The surface this binder covered, on a bacterial SWIM-type domain-containing protein, had two main parts. Near the N-terminus, a loop of tyrosine, proline and valine led into an arginine-bearing helix. Beside it lay a patch of basic helices bordered by loops. All structures and binding effects here came from computation, and none from measurement.

The target sequence was: MSWYGFKPYVPVAQRRAQAAKEVAKRTKKGQAVAPVNVQGKAIASTFWGKAWCTNLESYSDFANRLPRGRSYVRNGSVVDLKIEKGRIKALVSGSELYEVEVDITTLPRAKWEALKKQCAGKIGTLVELLQGKLSKAVMELVTDREKGLFPKPNEIKMQCSCPDYAGMCKHVAATMYGVGNRLDSAPELLFMLRCVDHMELIEQAVPAAPLAGKGTAPVIAAGDLGAIFGIEIGSAPVPPTASSTPKKPTAKKTTKKTVKKPVKKSAAVKKKPTPKKG

The starting minibinder, 94 residues long, was: QHLSDAETAAALIRILEQIRARARAHGELDQETEEEIDYIINGIRQGVDLNILIDDIEYLISQLKAEDEDENPELVRELSAIMAELMAVRRAYQ

Predicted starting complex, target first:
């Protein structure tokens, strides 16, 4: 007999109320929360937010939990979602409050440099970048499955406090869908997540003219510090010039010839490259 | 209102255990859902109020139904049958 009580059955409504109290307690300690609020059935409404979700769904590694993750994010169960440099943190309310952390590998430098060159040739209006907006053309390039910013499964490390040890539990799945929703209004966070600075796209489009220079082309927000200060909408804590010190584009220009021939030969000769030992 | 008939409680537990085993074998069950089913089974064993059991099962069904339509159709159907049986038991006090 126990005089201090048993482990009584706790109705699900009470367990959810306990999770809500925990979130409120964190808010009172000055921890701001940023919930994911999905309206209707569509998790994301922009083509880049949808592209994130479609890319997530394209990896068979995750297939078994994604449907339940969609249910969780649509029901408002992602009660906090924060995207930081290389990391996603979330609180997900299920039968309890679960903590999710997703670590994303930094985008390889060479891939970022190549992407910047592609964007420079496609930036339709420099004005949008100066106003801190990402153009449709830029977002099309950075959401390309092969050459864009989206991480591949092996670049994603996932952790959750829940008992499910499958590769991606439904709480992590809900968190990943929540990222797609958040990108609708804050697409620059995709750059932050891959540890790159979207303002470097402006540096590629405008030659390194000093703040006071009258560059080659008049900037539409023509001005000086005022126009430049108006570039960034969100002021994300991106690494400033230090991390954007361009690794220069490169000495790689000398390698452009490689494409012209090898491909045909490899079809005929792949038997020869013994290299492999094996 | 309690499940006062021990034989009815035992039958419901056996059915829930069969549902869990079937869903597990077909890959339809994540561990959190499995633990919720186990929790309901323990509630039946403890004689938890019938209205509480109905509400908790209804919540589990609602979470499963909020997924896309074809993710867990058999599990939803099976749990709905359990809930309907509990509701019929409740009505029998009329």
């Amino acid at each position: 007999m126990s005089w201090y009580g048993f482990k009584p059955y706790v109705p699900v409504a009470q367990r959810r109320a306990q999770a809500a109290k925990e979130v409120a307690k964190r808010t009172k300690k000055g921890q701001a929360v940023a919930p994911v609020n999905v309206q209707g059935k569509a998790i994301a409404s922009t083509f880049w937010g949808k592209a994130w979700c479609t890319n997530l769904e394209s990896y068979s590694d995750f297939a078994n939990r994604l449907p339940r993750g969609r249910s969780y994010v649509r029901n408002g169960s992602v009660v906090d979602l924060k995207i930081e440099k290389g990391r996603i943190k979330a609180l997900v309310s299920g039968s309890e409050l679960y903590e999710v952390e997703v670590d994303i590998t930094t985008l390889p430098r060479a891939k970022w440099e190549a992407l910047k060159k592609q964007c420079a040739g496609k930036i339709g209006t420099l004005v949008e970048l100066l106003q801190g907006k990402l153009s449709k053309a830029v977002m099309e390039l950075v959401t390309d499955r092969e050459k864009g910013l989206f991480p591949k499964p092996n670049e994603i490390k996932m952790q959750c406090s829940c008992p499910d040890y499958a590769g991606m539990c439904k709480h992590v799945a809900a968190t990943m869908y929540g990222v797609g929703n958040r990108l609708d209004s804050a697409p620059e966070l995709l750059f932050m997540l891959r540890c790159v600075d979207h303002m470097e796209l402006i540096e590629q489009a405008v030659p390194a003219a000093p703040l006071a220079g009258k560059g080659t082309a008049p900037v539409i927000a023509a001005g000086d510090l005022g126009a430049i200060f108006g570039i960034e909408i969100g002021s994300a804590p991106v690494p400033p010039t230090a991390s954007s010190t361009p690794k220069k584009p490169t000495a790689k220009k000398t390698t452009k010839k490689t494409v012209k021939k090898p491909v045909k030969k490899s079809a005929a000769v792949k038997k020869k490259p013994t290299p492999k030992k094996g | 209102q309690h499940l006062s008939d021990a034989e009815t409680a035992a039958a419901l537990i056996r059915i829930l255990e069969q549902i869990r085993a079937r869903a597990r074998a077909h890959g339809e069950l994540d561990q959190e859902t499995e633990e919720e089913i186990d929790y309901i089974i323990n509630g039946i064993r403890q004689g938890v109020d019938l209205n509480i059991l109905i509400d908790d099962i209804e919540y589990l069904i609602s979470q499963l139904k909020a997924e896309d339509e074809d993710e867990n159709p058999e599990l939803v159907r099976e749990l709905s049958a359990i809930m309907a049986e509990l509701m019929a038991v409740r009505r029998a006090y009329q």

Each variant was compared with its parent sequence, meaning the best design up to that point.

We began with Q46L/Q63Y. Binder Gln46, in helix 2, only grazed target Lys7, Pro8 and Tyr9, while Gln63, in helix 3, brushed target Ser71 and Tyr72. The variant scored below the parent sequence. It could not be placed reliably on the target, and such faint original contacts did not explain why.

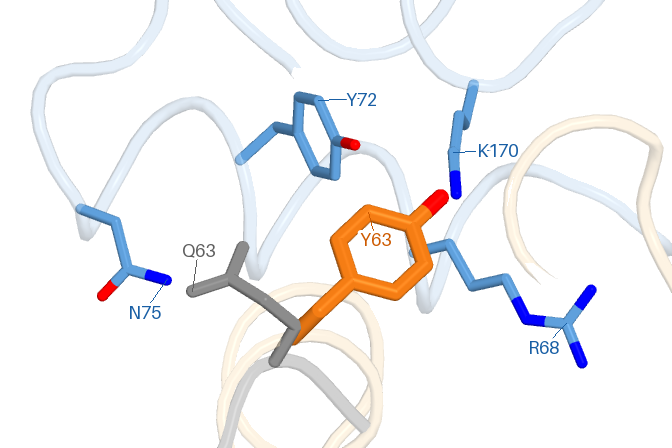
Q63Y is overlaid near target Arg68, Tyr72, Asn75 and Lys170, with the old side chain gray, the new one orange and target residues blue. Only one of the repeated predictions is pictured each time, with dashes for its possible hydrogen bonds; the text counts only contacts that most of the models share.

D68Y replaced a helix 3 aspartate that formed a salt bridge with target Arg74. The predicted gain was large, and this became the parent sequence. The new tyrosine lay against target Arg68 and hydrogen-bonded to it. Arginine offers a broad packing surface as well as a charge, and covering that surface was probably worth more than the old salt bridge.

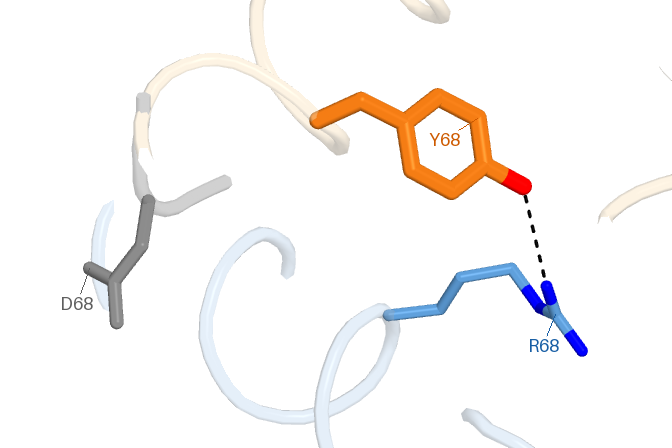
D68Y is shown with target Arg68.

Next door, E69Y removed a glutamate paired with target Lys41. The variant scored about level with the parent sequence, which was retained. The tyrosine found no lasting partner, suggesting that the salt bridge had contributed little.

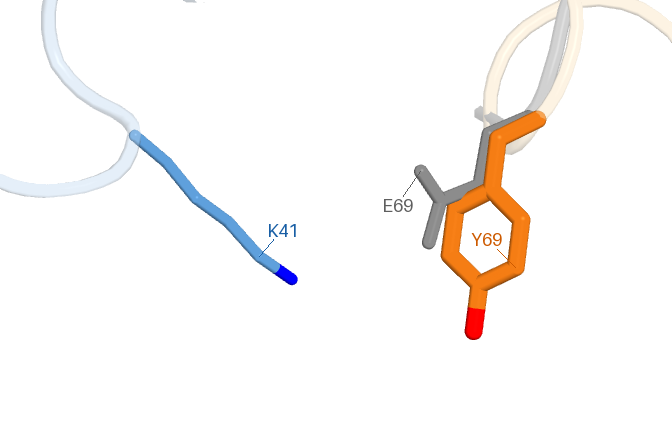
E69Y is shown with target Lys41.

E28P/E32R/E71R changed three binder glutamates. Glu28 bound target Arg68; Glu32 hydrogen-bonded to target Ser95 and His171 and paired with Lys170; Glu71 touched target Pro67 and paired with Arg70. This variant was predicted to bind far worse, and no dependable pose emerged. Arginines facing basic residues were plausibly repelled, although the proline could also have distorted its loop.

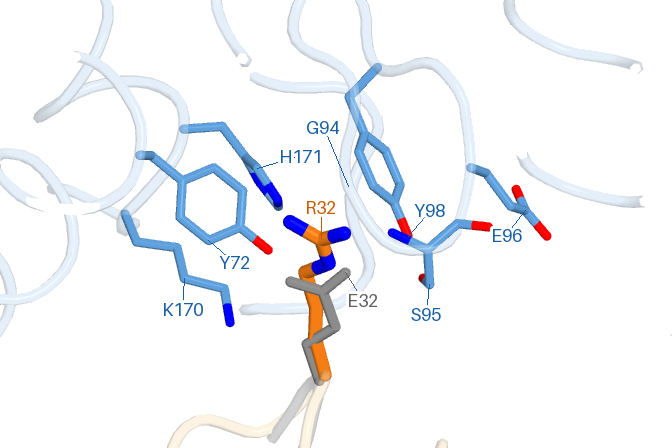
E32R is overlaid among target Tyr72, Ser95, Tyr98, Lys170 and His171.

In helix 2, Q31G/E35H replaced a glutamine resting on target Tyr165 and a glutamate resting on target Pro163. The pair scored far above the parent sequence and was carried forward. The backbone of binder Gly31 hydrogen-bonded to target Asp164, while His35 kept the proline contact. Glycine may have allowed a closer approach, and histidine removed a negative charge near that aspartate, but neither substitution was tested alone.

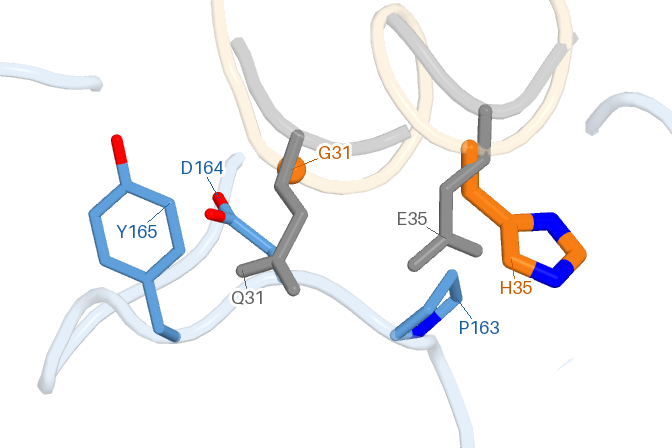
Q31G/E35H is shown with target Pro163, Asp164 and Tyr165.

Y39Q/Y68D exchanged two binder tyrosines. Tyr39 packed against target Tyr9 and Arg15 and hydrogen-bonded to the Val10 backbone, while Tyr68 held target Arg68. The result was a predicted loss. Binder Gln39 hardly reached target Tyr9, and Asp68 had no stable contact. Reduced packing on both parts of the surface was the likely cause.

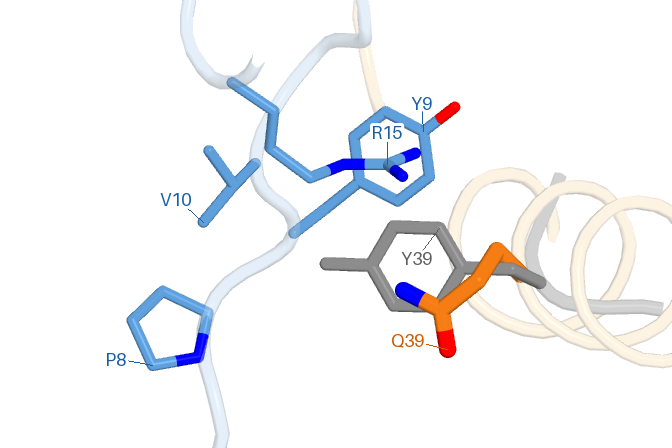
Y39Q is shown with target Pro8, Tyr9, Val10 and Arg15.

L64Q/Y68F involved two neighbours of target Arg68: binder Leu64 skimmed it, and Tyr68 packed and hydrogen-bonded there. Predicted binding was essentially unchanged, so the parent sequence stayed. Binder Gln64 just reached target Lys170, and Phe68 preserved the packing without a hydroxyl, implying that the tyrosine's hydrogen bond was dispensable.

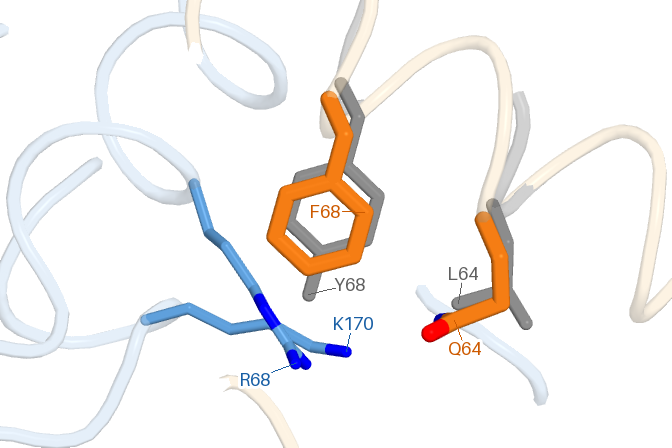
L64Q/Y68F is shown with target Arg68 and Lys170.

Then came E36S/D56H/A66Y. Binder Glu36 formed a salt bridge with target Arg15, and Ala66 lightly touched target Ser71 and Asn75. Binder Asp56 nestled against target Tyr9, Pro11 and Val12, hydrogen-bonding to Tyr9 and the Val12 backbone. The variant greatly underperformed in silico, leaving its position on the target uncertain. Losing two acidic anchors could account for that, though added bulk at position 66 might have contributed.

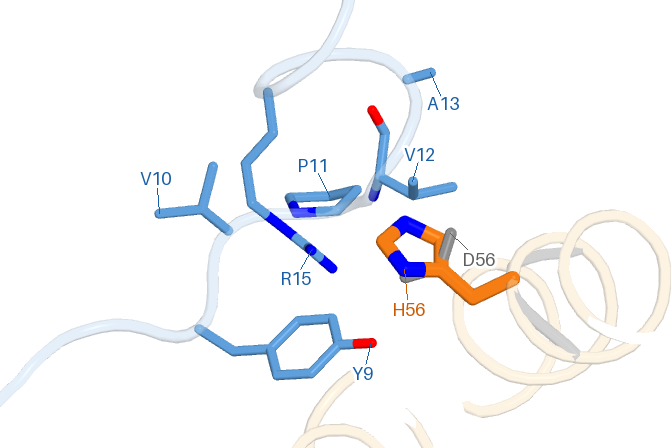
D56H is overlaid beside target Tyr9, Pro11, Val12 and Arg15.

G31D/Y59N/A66L altered the glycine bonded to target Asp164, a tyrosine contacting target Val12 and Arg16, and that same lightly engaged alanine. It was predicted to bind worse. Binder Asn59 kept a hydrogen bond to target Arg16 but no longer packed against it, and Leu66 engaged target Ser71 and Asn75. Binder Asp31 bonded to the backbone of target Tyr165 but sat close to Asp164. Repulsion between the aspartates, or the smaller side chain at 59, may have outweighed the new contacts.

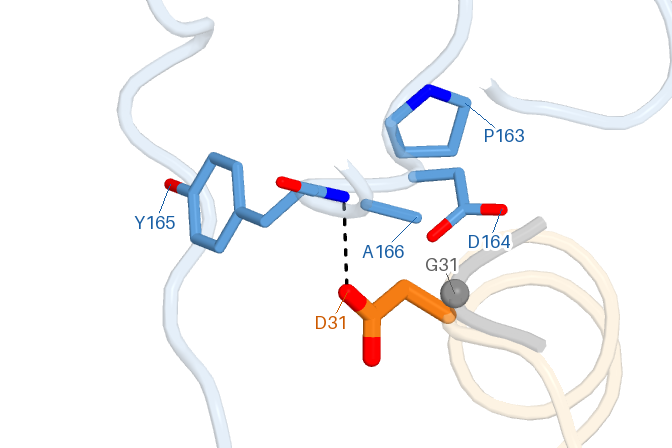
G31D is shown with target Pro163, Asp164, Tyr165 and Ala166.

D56V/L64K replaced the aspartate bonded to target Tyr9 and Val12, along with the leucine at the edge of target Arg68. A large predicted loss followed. The binder shifted, with its Val56 now against target Phe6 and its Lys64 near the positive charge of target Lys170. Valine's side chain cannot hydrogen-bond, which probably loosened the grip, and repulsion between the lysines may have added to the cost.

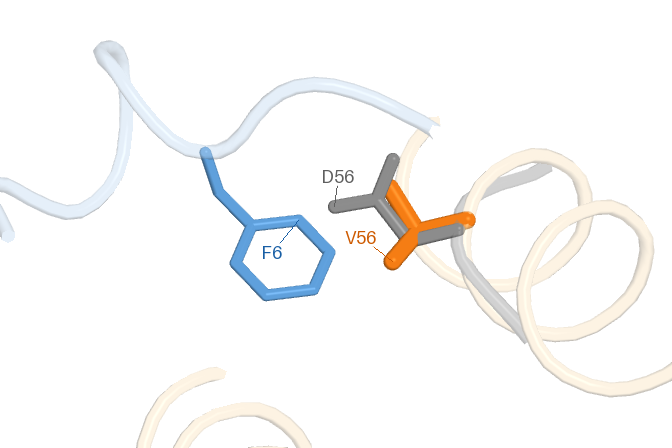
D56V is shown in the variant's pose with target Phe6.

D56S changed that aspartate alone, at its seat on target Tyr9, Pro11 and Val12. It scored far below the parent sequence. Serine still contacted target Tyr9, but the bond to the Val12 backbone disappeared, the pose moved, and binder Glu36 lost its salt bridge to target Arg15. A short hydroxyl apparently could not hold the binder in register as a carboxylate did.

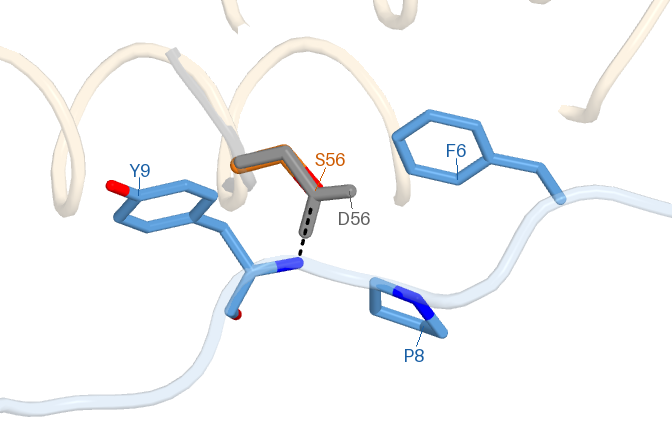
D56S is shown in the variant's pose with target Phe6, Pro8 and Tyr9.

In E36Y/Y68W/E71Q, the outgoing binder residues were Glu36, paired with target Arg15; Tyr68, lying on target Arg68; and Glu71, which touched target Pro67 and bridged to Arg70 and Arg74. The variant was predicted to bind much worse and gave no trustworthy pose. Lost salt bridges or crowding by the larger rings were both possible reasons, and they could not be separated.

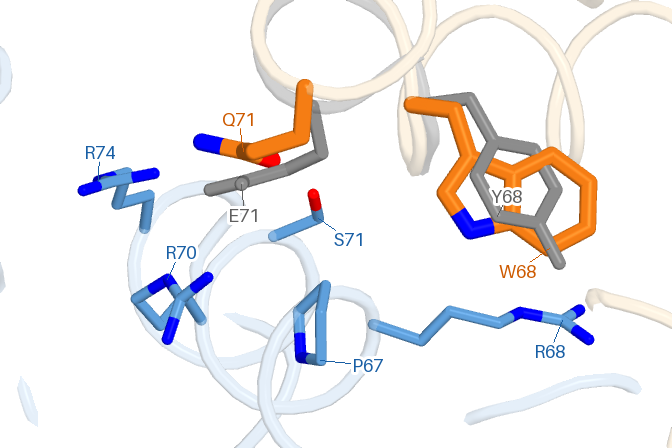
Y68W/E71Q is overlaid near target Pro67, Arg68, Arg70, Ser71 and Arg74.

I40R/Y68L/E71S changed the same tyrosine on target Arg68 and the same glutamate by target Arg70 and Arg74, plus a helix 2 isoleucine that scarcely met target Tyr9. It outperformed the parent sequence in silico and took its place. Binder Arg40 packed against target Tyr9, despite the nearby charge of target Arg15, and Leu68 maintained the packing on target Arg68. Binder Ser71 made no salt bridges, but Asp70 picked one up with target Arg74. Added packing and this handover may explain the gain, which belonged to the three substitutions together.

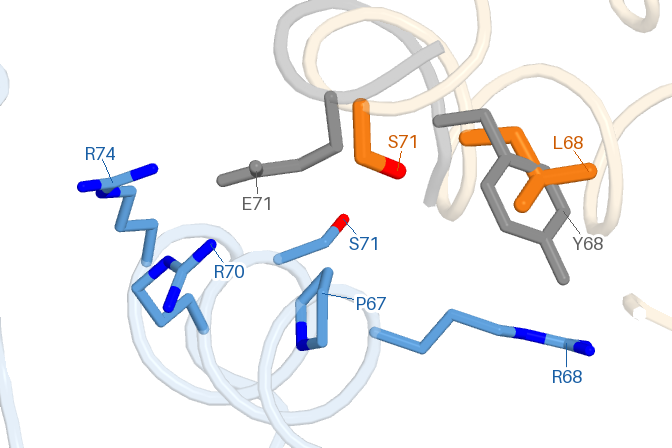
Y68L/E71S is shown with target Pro67, Arg68, Arg70, Ser71 and Arg74.

D56E lengthened the acid that contacted target Tyr9, Pro11 and Val12 by one methylene. There was no clear predicted gain or loss, and aspartate was kept. Glutamate reproduced the packing and the hydrogen bonds, so the carboxylate seemed to matter more than its exact reach.

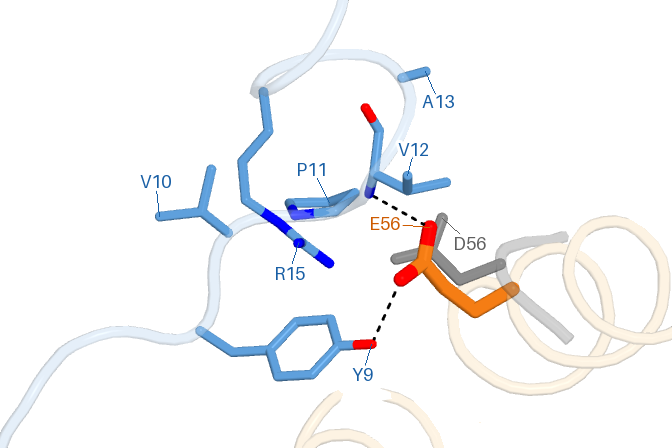
D56E is shown with target Tyr9, Pro11, Val12 and Arg15.

Y39E/I52W/E67M spanned the interface. Binder Tyr39 lay on target Tyr9 and Arg15 and bonded to the Pro8 and Val10 backbones, while Ile52 touched target Pro11. Binder Glu67 paired with target Arg68 and Lys170 and hydrogen-bonded to target Ser71 and Tyr72. The variant underperformed in silico by a wide margin. In a displaced pose, Glu39 retained only target Tyr9, Trp52 met target Pro11 and Ala13, and Met67 lay by target Lys41 and Arg74. Removing polar anchors from both patches probably let the binder slide, perhaps encouraged by the tryptophan's bulk.

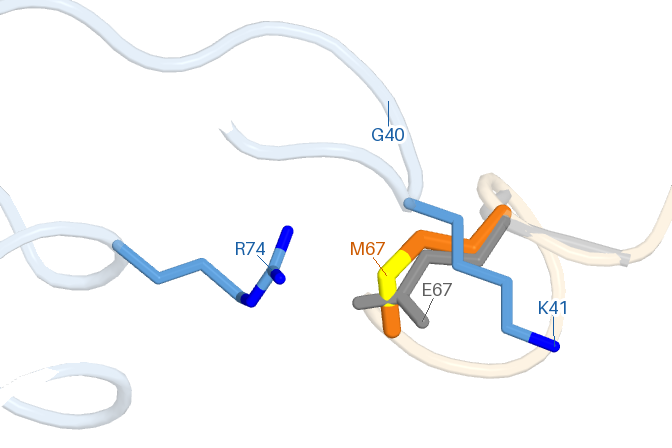
E67M is shown in the variant's pose with target Gly40, Lys41 and Arg74.

E28M replaced a loop glutamate that held target Arg68 through a salt bridge and a backbone hydrogen bond. It scored roughly even with the parent sequence and was not adopted. Methionine kept the backbone bond, and binder Gly27 gained one to target Asn64, so the charge was apparently either unnecessary or compensated for.

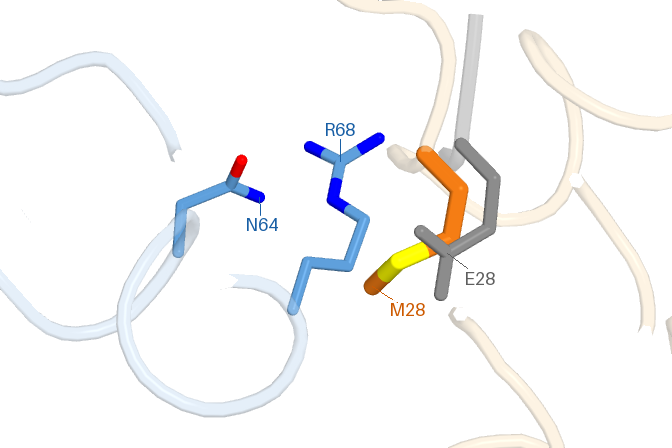
E28M is shown with target Asn64 and Arg68.

The best design overall carried Q31G/E35H/I40R/D68L/E71S. It was predicted to bind far better than the start, with a confidently modelled interface.

Its sequence was: QHLSDAETAAALIRILEQIRARARAHGELDGETEHEIDYRINGIRQGVDLNILIDDIEYLISQLKAELEDSNPELVRELSAIMAELMAVRRAYQ

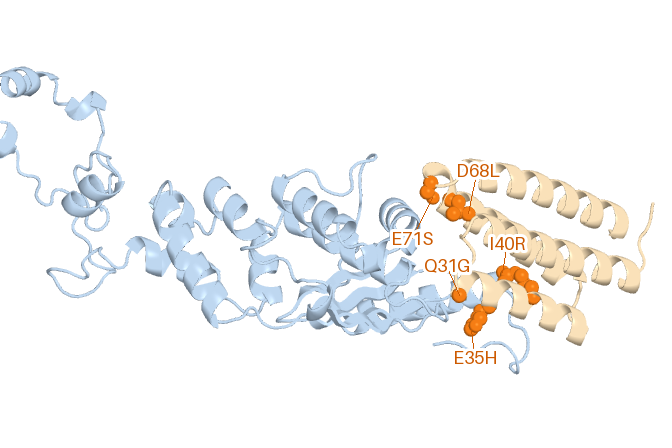
The whole final complex is shown with the target pale blue, the binder pale orange and side chains that differ from the start as orange spheres.

So what did this target want? Along its N-terminal stretch, the predictions favored a carboxylate at binder position 56, either aspartate or glutamate, bonded to target Tyr9 and the Val12 backbone. The best design surrounded that stretch with its own Tyr39, Arg40, Ile52 and Tyr59, and paired Glu36 with target Arg15, although those positions were only ever changed in combinations.

Across the basic patch, the predictions favored keeping binder Glu32 and Glu67, both paired with target Lys170, again on evidence from combined substitutions. Binder position 68 was best served by an uncharged side chain packing on target Arg68, with tyrosine, phenylalanine and leucine all accommodated. Beside target Pro163 and Asp164, binder Gly31 and His35 were favored as a pair.

The clearest thing to avoid was losing the acid at position 56. Predicted losses also accompanied positive charges facing target Lys170, an added acid beside target Asp164, removal of the ring at binder position 39, and aspartate or tryptophan at binder position 68. The salt bridges from binder positions 28, 69 and 71 appeared replaceable. On this positively charged surface, the acids the predictions most clearly favored were those whose side chains also made specific hydrogen bonds.